This site on the target poses a mixed problem. Acidic and basic side chains sit close together on its helices, so a binder charge that suits one neighbor may repel the next. Greasy patches lie between them, and beside them runs a strand whose backbone can hydrogen-bond with a binder loop. A good binder has to satisfy all three features at once.

The target is the CinA C-terminal domain-containing protein from a Flavobacteriales bacterium. The binder is a nanobody, numbered here sequentially along its chain.

Target sequence: MLILSNILNICLNNKKTISVAESCTSGNIASCLSLLPNSSLIFKGGIIAYQNSIKTNHLDIPLELIQQYTEVCPQVARLMAENILIKFNSDFSISTTGYAGPSGGNDLDPVGTIYIAVANKLRSYVQRFVFEGNRQNIIEQATQMALDLLYQEIKKDK

Starting nanobody: EVQLVESGGGLVQPGGSLRLSCAASGFTIRYFTMAWFRQAPGKEREGVSGIRPDNGRIYYADSVKGRFTISSDNAKNTVYLQMNSLRPEDTAVYYCARDDGVNVDFIDPELYEYWGKGTLVTVSS

Predicted starting complex, target first:
């Protein structure tokens, strides 16, 4: 897949930047976005918000929202993406929160459920996915899907 | 029940100012996109400005940047649009709107579920 090269080239040409807020993907999106030469010109960085205290203290996610809906919900995913966008002053952002397994999940959001949000200054969209496989398979699928959604949003904004 | 009530419209001379208010009831504005749209006679409804009160995200259309200021007061559950340096082309009915609180597109009226009845702003010499 040439998606990383496509993201890099569009962002270089349009002078656009990217930030990330990752939970269950554990920095894998950041690793992908920093892989190619010249990535420092477009990738600003991010936060790995693996515990809820990081979401509340460093991504400004209200504790009451997490208590009401859990951290695996569309509202938290959206705020993770929007708040990293604001904090890093980037043009685009992506976030992930979900249950990579093998434990966790609930009746509504089983293991494999990942909410992925993409944001820019005009729009933010959240999508829910239920990926299959073991923990590593779920994380890899979520990482790839996040990059796909980010690329589609970057193409729209041109 | 969800209600949005605009106020503050009126007749003003070019270069003048108006402050629009949108008082919300039946929900807390904090976790929704609140936006102002306007519709001039014979034209489509267009996005003017929007705000996410939960994180302070703000949008302005290019035609109003530097002249209009959106703000919110969570304690009063109210959104404001301060309109300065008004021009005849700003003449329109101004509508307050609220989305569903999840997906955001400040200028897409299809994402907005609730609309006020509008307040008329006329800029005329």
């Amino acid at each position: 897949m040439l998606i990383l090269s496509n993201i890099l080239n569009i962002c270089l040409n349009n002078k656009k930047t990217i930030s990330v807020a990752e939970s269950c993907t554990s920095g894998n999106i950041a690793s992908c976005l920093s892989l190619l030469p010249n990535s420092s010109l477009i990738f600003k960085g991010g936060i790995i918000a693996y515990q809820n205290s990081i979401k509340t203290n460093h991504l400004d996610i209200p504790l009451e929202l997490i208590q009401q809906y859990t951290e695996v919900c569309p509202q938290v995913a959206r705020l993770m993406a929007e708040n990293i966008l604001i904090k890093f002053n980037s043009d685009f952002s992506i976030s992930t929160t979900g249950y990579a397994g093998p434990s966790g999940g609930n009746d509504l959001d089983p293991v494999g459920t990942i909410y992925i949000a993409v944001a820019n200054k005009l729009r933010s969209y959240v999508q829910r996915f239920v990926f299959e496989g073991n923990r590593q398979n779920i994380i890899e699928q979520a990482t790839q899907m996040a990059l796909d959604l980010l690329y589609q949003e970057i193409k729209k904004d041109k | 029940e969800v209600q949005l009530v605009e106020s503050g419209g009126g007749l003003v001379q070019p270069g003048g100012s108006l402050r629009l208010s949108c008082a919300a009831s039946g929900f807390t504005i904090r976790y929704f996109t609140m936006a102002w749209f306007r519709q001039a006679p014979g034209k489509e409804r267009e996005g003017v400005s929007g705000i996410r009160p939960d994180n302070g995200r703000i949008y302005y259309a290019d035609s109003v940047k530097g002249r209009f200021t959106i703000s919110s007061d969570n304690a009063k559950n109210t959104v404001y649009l301060q309109m300065n340096s008004l021009r005849p082309e700003d003449t329109a009915v101004y509508y307050c709107a609220r989305d569903d609180g999840v997906n955001v597109d400040f200028i897409d009226p299809e994402l907005y579920e609730y609309w006020g009845k509008g307040t008329l702003v006329t800029v005329s010499s």

Both the structures and the binding effects described here are computed, not measured, and experiments could disagree with them.

In the starting model, the binder's Arg30 and Asp54 form salt bridges with the target's Glu64 and Arg78. The binder's Arg57 reaches the target's Glu82 and the strand region, while its third loop, from Val102 to Ile107, lies along target residues 122 to 126. This is the first working design.

## Mutant 1: D54Y

D54Y, in the second loop, brings a predicted loss, so Asp54 stays. The aspartate forms a salt bridge with the target's Arg78, though it also sits near the like-charged Glu82. Tyrosine instead packs on the target's Pro62 and Leu79 and hydrogen-bonds to the backbone of Asp60. The likely cost is the charge pairing with Arg78, which tyrosine cannot replace.

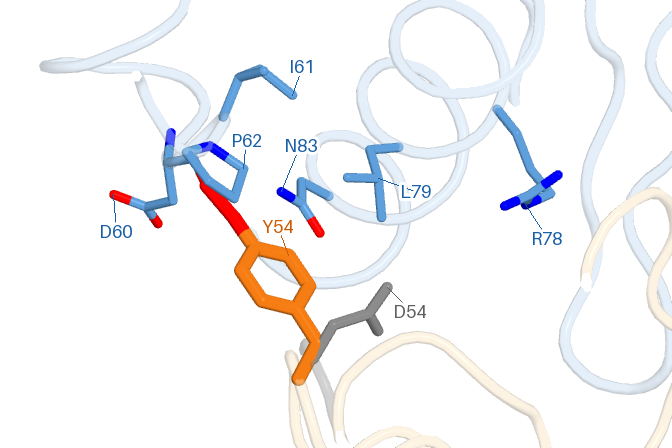
Close-up of D54Y, with the old side chain in gray, the new one in orange and target residues including Asp60, Pro62, Arg78 and Leu79 in blue. Throughout, dashed lines are the polar contacts of just the one model drawn; the text goes by what most predictions agree on, which may be fewer bonds.

## Mutant 2: R57T

The edit is R57T, also in the second loop, and it gives a predicted loss; the working design is unchanged. Arg57 does several jobs: a salt bridge with the target's Glu82, a hydrogen bond to Ser124, and others to the backbone of Asn120 and Lys121. Threonine only grazes Ile86 and Lys121. The binder's Arg52 picks up a salt bridge with Glu82, but apparently not enough to compensate. Threonine is probably too short and, being uncharged, cannot pair with the glutamate.

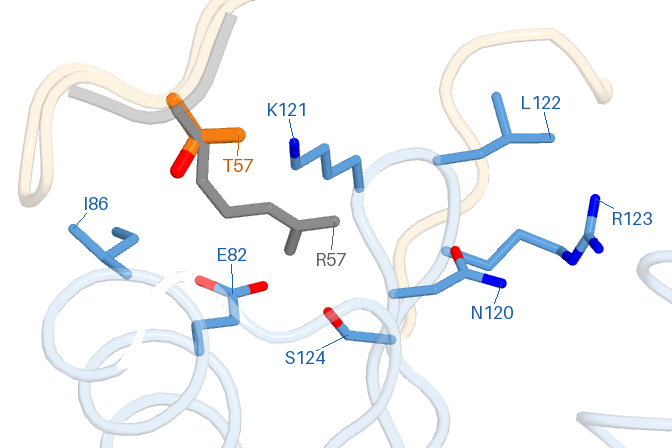
Close-up of R57T, with the target's Glu82, Asn120, Lys121 and Ser124 among the residues drawn.

## Mutant 3: Y59A/D105F/F106Y

Y59A/D105F/F106Y together produce a large predicted loss, and none is kept. In the working design, Tyr59 and Phe106 pack on the target's Leu122, and Asp105 lies against Arg123. The model finds no dependable bound arrangement for this mutant, so its new contacts cannot be read. Alanine at 59 is probably too small to cover Leu122, but the three edits cannot be separated.

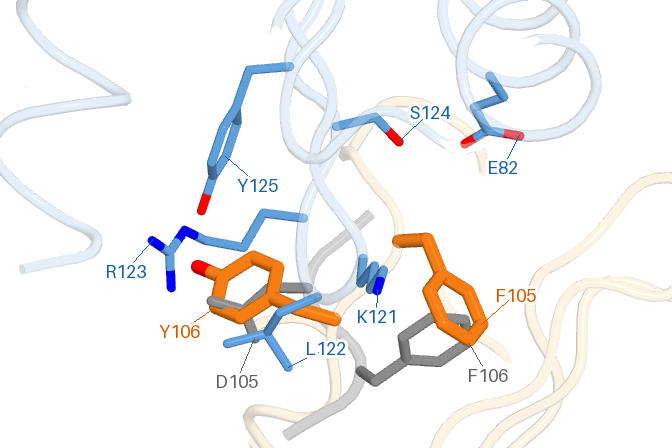
Close-up of D105F and F106Y, laid onto the earlier design's pose, near the target's Leu122, Arg123 and Ser124.

## Mutant 4: Y31A/D54W/F106H

With Y31A/D54W/F106H, the result is again a large predicted loss, and the working design stands. Tyr31, in the first loop, has only slight contact with the target's Glu64. Asp54 holds its salt bridge with Arg78, and Phe106 packs on Leu122. No trustworthy placement emerges for the mutant. Tryptophan at 54 gives up the negative charge facing Arg78, a plausible part of the loss, though the blame stays shared.

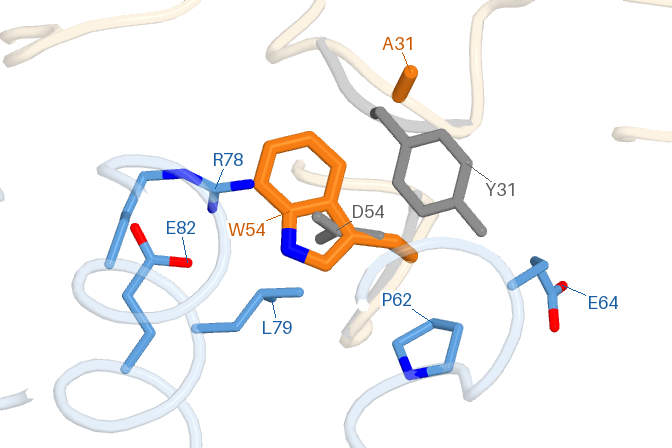
Close-up of Y31A and D54W, laid onto the earlier design's pose, with the target's Glu64, Arg78 and Glu82 among the residues drawn.

## Mutant 5: Y31F/F106R/I107V

Y31F/F106R/I107V is a large predicted loss, and all three edits are dropped. Phe106 and Ile107 both pack on the target's Leu122 in the working design, while Tyr31 contributes little. The mutant's position on the target is left unresolved. A reasonable suspect is F106R, which puts a charge where a greasy ring met a leucine, but this mutant alone cannot prove it.

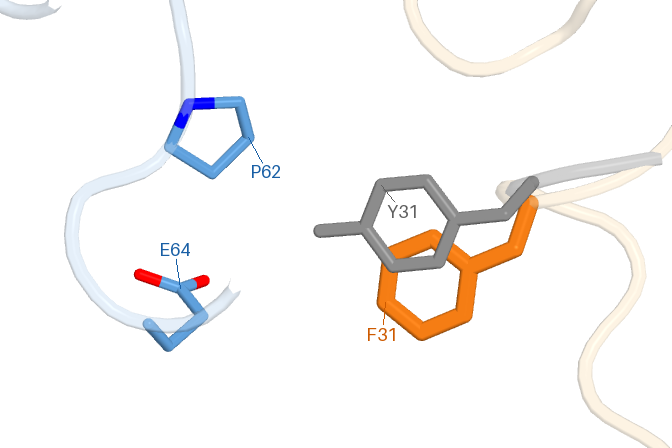
Close-up of Y31F, laid onto the earlier design's pose, beside the target's Pro62 and Glu64.

## Mutant 6: Y31A/D54Y/N103W

Y31A/D54Y/N103W yields a large predicted loss, leaving the working design as it was. D54Y alone cost less, so the other two edits probably add to the damage. Asn103, in the third loop, packs on the target's Tyr125 and hydrogen-bonds through its side chain to the backbone of Val126. Tryptophan is much bulkier and may not fit that role, but no reliable interface is modelled to check this.

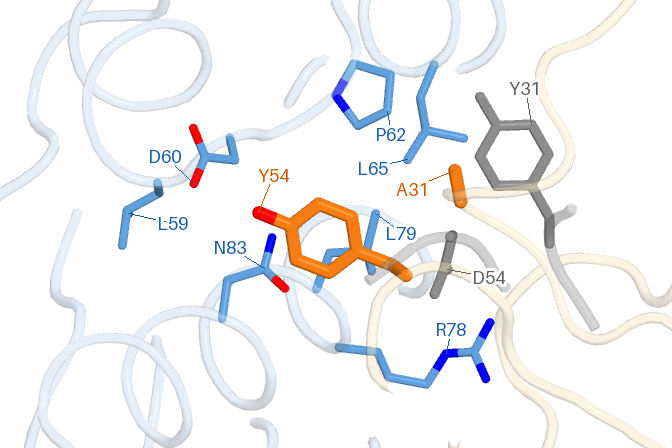
Close-up of Y31A and D54Y, with the target's Asp60, Pro62, Leu65 and Arg78 among the residues drawn.

## Mutant 7: R52H/R57P/N103D

For R52H/R57P/N103D, the model gives a large predicted loss, and nothing carries forward. Arg57 and Asn103 supply side-chain hydrogen bonds in the working design, whereas Arg52 sits awkwardly near the target's like-charged Arg78. The mutant's own contacts remain uncertain. Proline at 57 cannot form the salt bridge with the target's Glu82, which fits the loss seen with R57T, though the other edits may matter as well.

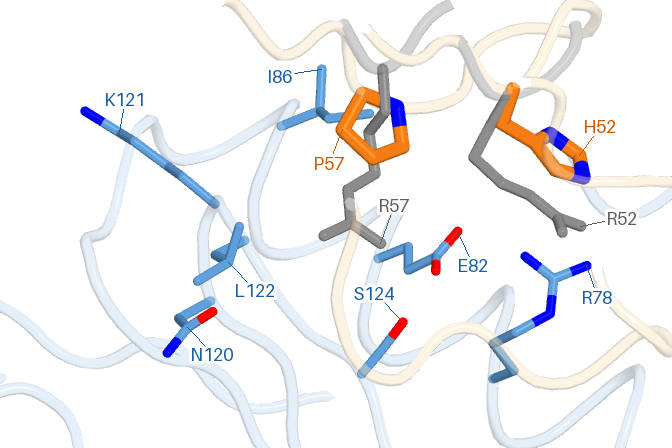
Close-up of R52H and R57P, laid onto the earlier design's pose, with the target's Arg78, Glu82 and Ser124 among the residues drawn.

## Mutant 8: G101P

G101P, a single edit in the third loop, causes a large predicted loss, so the glycine stays. The contacts do not explain it: both residues touch the target's Arg78 only lightly, and the neighboring Val102 even gains packing on Pro74. Proline stiffens a backbone, so the loop may pay a price that the contacts do not show.

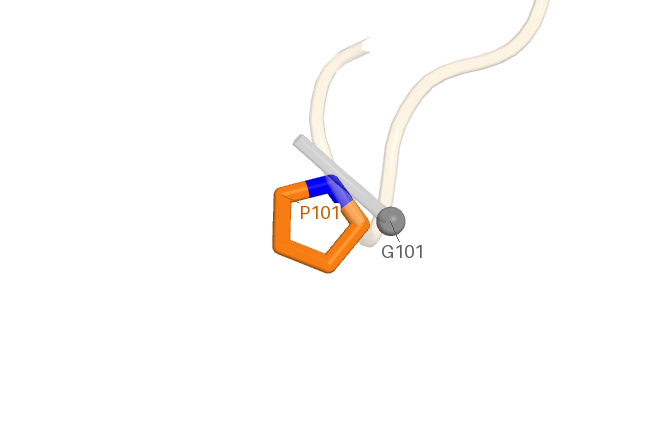
Close-up of G101P, where no target residue lies close enough to be drawn.

## Mutant 9: N55Y/V102L/F106V

N55Y/V102L/F106V ends in a large predicted loss, and the working design holds. Asn55, in the second loop, hydrogen-bonds to the target's Glu82 and Asn83 and packs on Ile86. Val102 lies against Val126, and Phe106 against Leu122. The model does not commit to a bound position here. Tyrosine at 55 may be too bulky for the spot asparagine fills, but the edits were not tested apart.

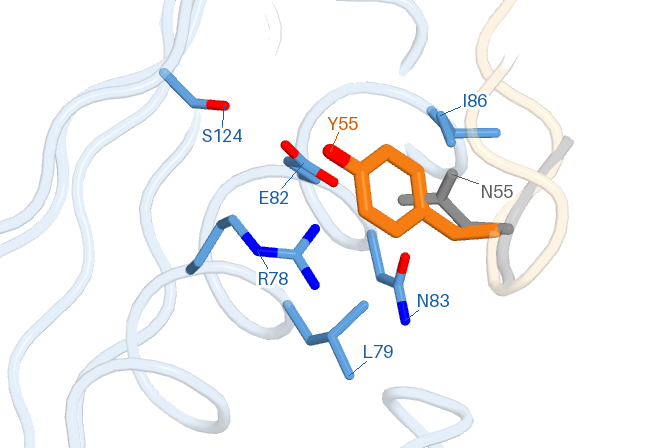
Close-up of N55Y, laid onto the earlier design's pose, near the target's Glu82, Asn83 and Ile86.

## Mutant 10: R30Y/D54S/D105S

Combining R30Y/D54S/D105S leads to a large predicted loss; all three original residues remain. Arg30 pairs with the target's Glu64, Asp54 pairs with Arg78, and Asp105 packs on Arg123. Tyrosine and serine carry no charge to keep either salt bridge, which probably hurts. With the mutant's pose unclear, the share of each edit is unknown.

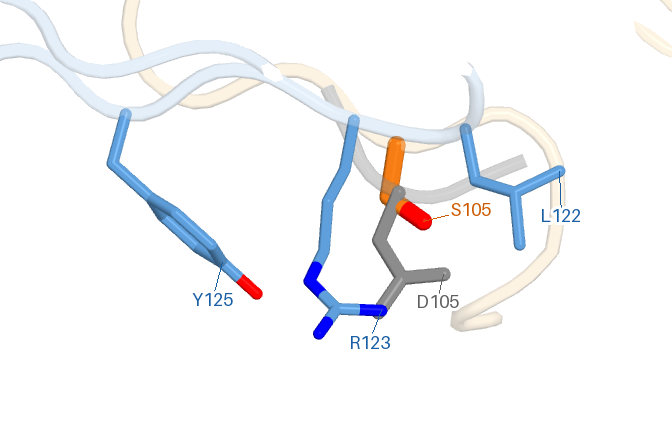
Close-up of D105S, with the target's Leu122, Arg123 and Tyr125.

## Mutant 11: R57S

R57S returns to position 57 on its own and shows a predicted loss, so Arg57 is retained. Serine merely brushes the target's Ile86, giving up the salt bridge with Glu82 and the hydrogen bonds around the strand. As with R57T, Arg52 gains a salt bridge with Glu82 without rescuing the mutant. Again, the small uncharged side chain probably cannot do arginine's work.

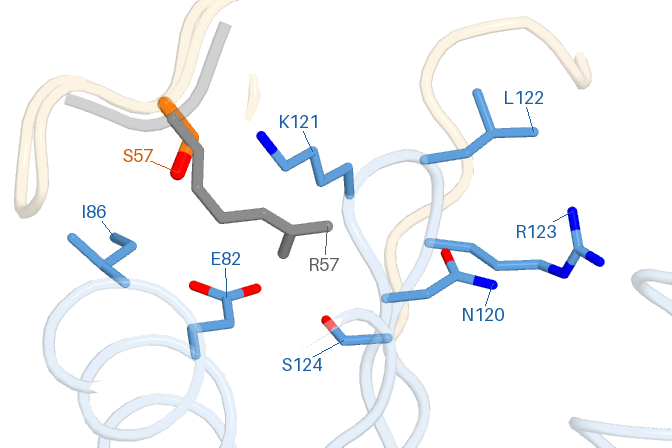
Close-up of R57S, with the target's Glu82, Ile86, Asn120 and Ser124 among the residues drawn.

## Mutant 12: V104G

V104G, in the middle of the third loop, delivers a predicted gain and joins the working design. Val104 meets the target's Ser124 through a backbone-to-backbone hydrogen bond, and glycine keeps it. Elsewhere, Tyr31 now packs on the target's Leu65, Thr33 hydrogen-bonds to Arg78, and Arg52 packs on Arg78. Some contacts go: Asp54 loses its salt bridge with Arg78, and Arg57 its hydrogen bond to Ser124. Glycine's small size and flexibility may let the binder settle better, at no cost to the bond at 104.

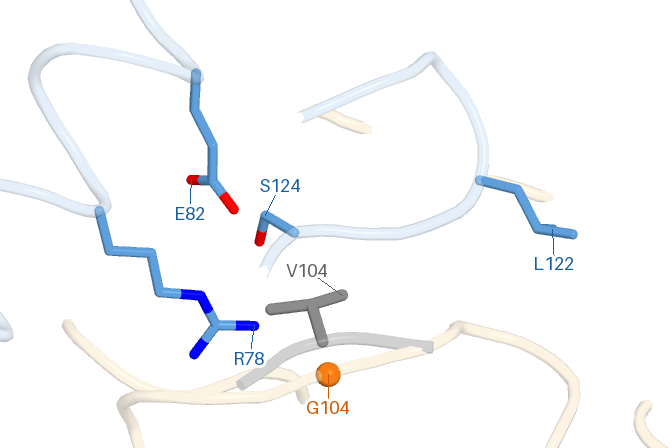
Close-up of V104G, with the target's Arg78, Glu82, Leu122 and Ser124.

## Mutant 13: Y31F/F32Y/I107V

Built on V104G, Y31F/F32Y/I107V gives another predicted gain, and all three edits carry forward. Tyr31 had been packing on the target's Pro62, Glu64 and Leu65, with a hydrogen bond to Glu64. Phenylalanine gives up that bond and packs on Pro62, Leu65 and Leu79, a greasy setting that probably suits its nonpolar ring. Position 32 has no steady target contact before or after, and Val107 loses the packing on Leu122. Credit stays shared. Since Y31F and I107V also appeared in mutant 5, suspicion there shifts further toward F106R, although the background has changed.

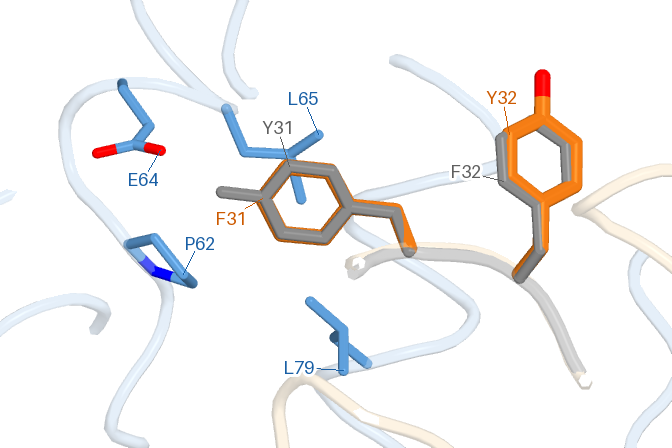
Close-up of Y31F and F32Y, with the target's Pro62, Glu64, Leu65 and Leu79.

## Mutant 14: R52T

R52T alone means a large predicted loss, so Arg52 stays. In the current working design, this arginine packs on the target's Arg78 and Glu82 and forms a salt bridge with Glu82, despite its like charge near Arg78. The mutant has no well-defined bound state. Uncharged threonine cannot keep the salt bridge, the likeliest reason for the drop.

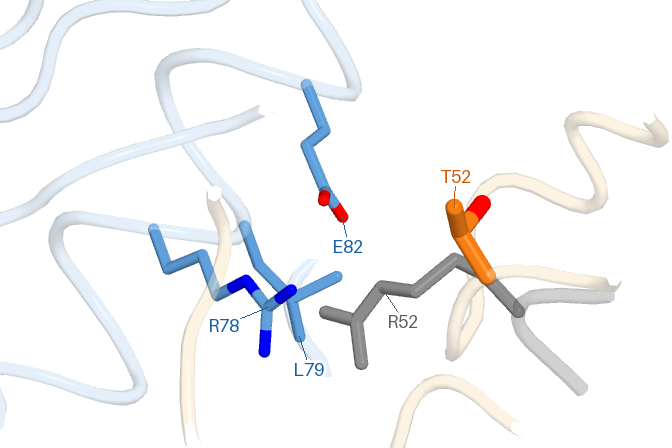
Close-up of R52T, laid onto the earlier design's pose, with the target's Arg78, Leu79 and Glu82.

## Mutant 15: F31V/T33V/D54R

F31V/T33V/D54R results in a large predicted loss, and the working design is untouched. Phe31 packs on the target's Pro62, Leu65 and Leu79, Thr33 hydrogen-bonds to Arg78, and Asp54 now has only light contacts. The modelled interface is too uncertain to interpret. Valine's side chain cannot make threonine's hydrogen bond, one plausible cost among three untested separately.

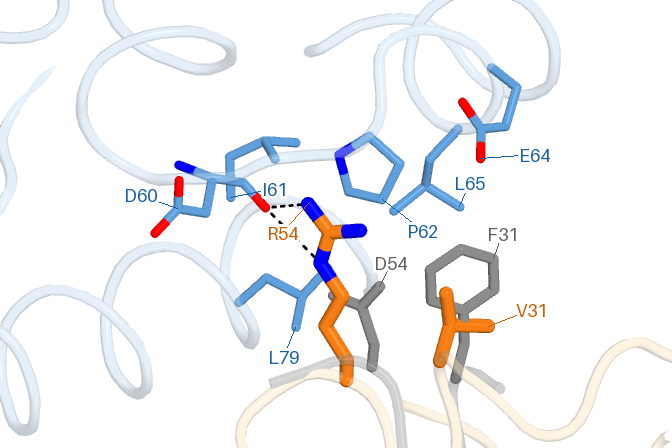
Close-up of F31V and D54R, with the target's Asp60, Pro62, Leu65 and Leu79 among the residues drawn.

## Mutant 16: D54N/V102I/N103R

D54N/V102I/N103R is a large predicted loss, and none of it is adopted. Here the contacts can be read. Asn54 gains packing on the target's Pro62 and Leu79, and Ile102 swaps packing on Pro74 and Gln75 for Val126, adding a backbone-to-backbone hydrogen bond there. Arg103 still packs on Tyr125 but loses the side-chain hydrogen bond to the backbone of Val126. That lost bond may contribute, yet it hardly accounts for so large a drop.

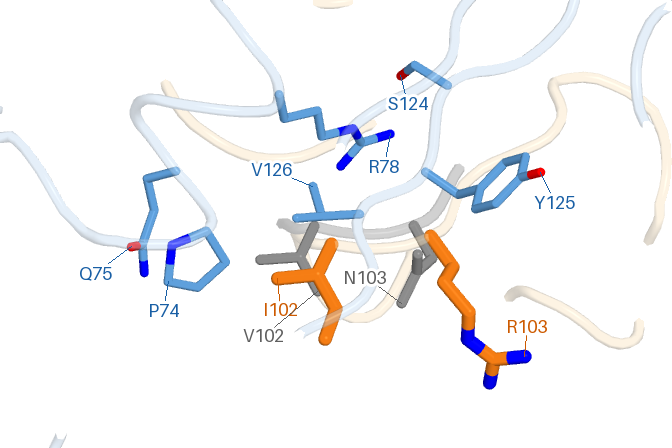
Close-up of V102I and N103R, with the target's Pro74, Arg78, Tyr125 and Val126 among the residues drawn.

## Mutant 17: F106I

F106I, tested alone, carries a large predicted loss, so Phe106 remains. Isoleucine keeps the backbone-to-backbone hydrogen bond with the target's Leu122 but loses the side-chain packing on it. The aromatic ring therefore seems to matter beyond the backbone bond.

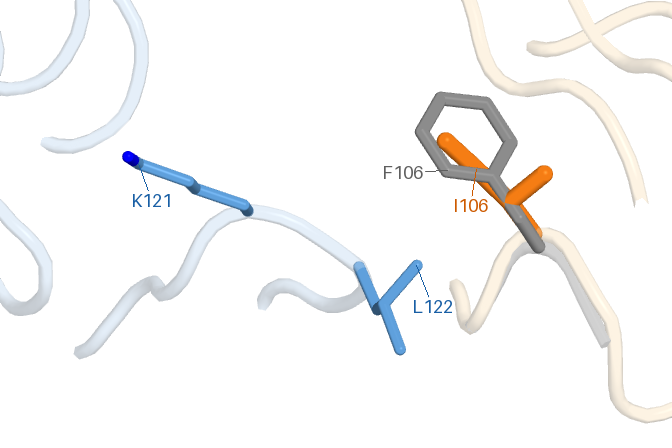
Close-up of F106I, with the target's Lys121 and Leu122.

## What this site asks of a binder

The best design overall is the one reached at mutant 13, carrying V104G and Y31F/F32Y/I107V. Against the starting nanobody, it shows a large predicted gain.

Final nanobody: EVQLVESGGGLVQPGGSLRLSCAASGFTIRFYTMAWFRQAPGKEREGVSGIRPDNGRIYYADSVKGRFTISSDNAKNTVYLQMNSLRPEDTAVYYCARDDGVNGDFVDPELYEYWGKGTLVTVSS

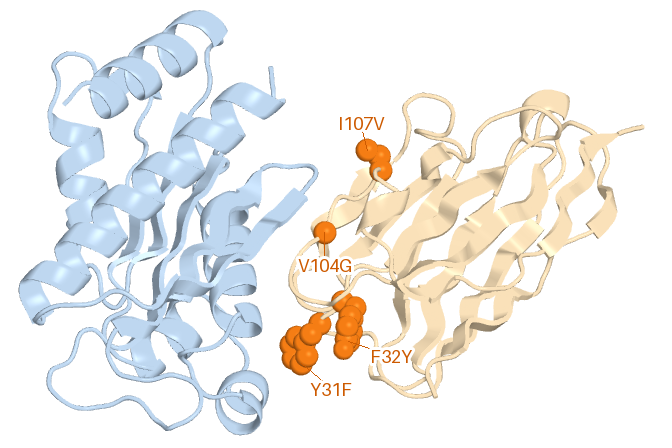
The whole final complex, with the target in pale blue, the binder in pale orange and the side chains that differ from the start as orange spheres.

The predictions favor arginine at binder positions 52 and 57, where both pair with the target's Glu82. Short, uncharged replacements cost binding in the model at each position when tested alone. Arg30, paired with Glu64, also looks worth keeping, though it was changed only in company.

At 106, the predictions favor phenylalanine against the target's Leu122. Isoleucine fails alone, and tyrosine, histidine, arginine and valine appear only in losing combinations. At 31, an aromatic residue suits the patch of Pro62, Leu65 and Leu79; phenylalanine arrived with other edits, so its own share is unproven. Asn103 and Asn55 offer hydrogen bonds that no tested combination improved on.

The third loop also needs the right backbone. Glycine is favored at 104, where the contact with Ser124 is made by the backbone, and proline is best avoided at 101.

Position 54 calls for caution. Replacing aspartate with tyrosine alone cost binding in the starting background, but the salt bridge that seemed to explain this is absent from the final design. Keeping aspartate is the safer choice, for reasons that remain unsettled.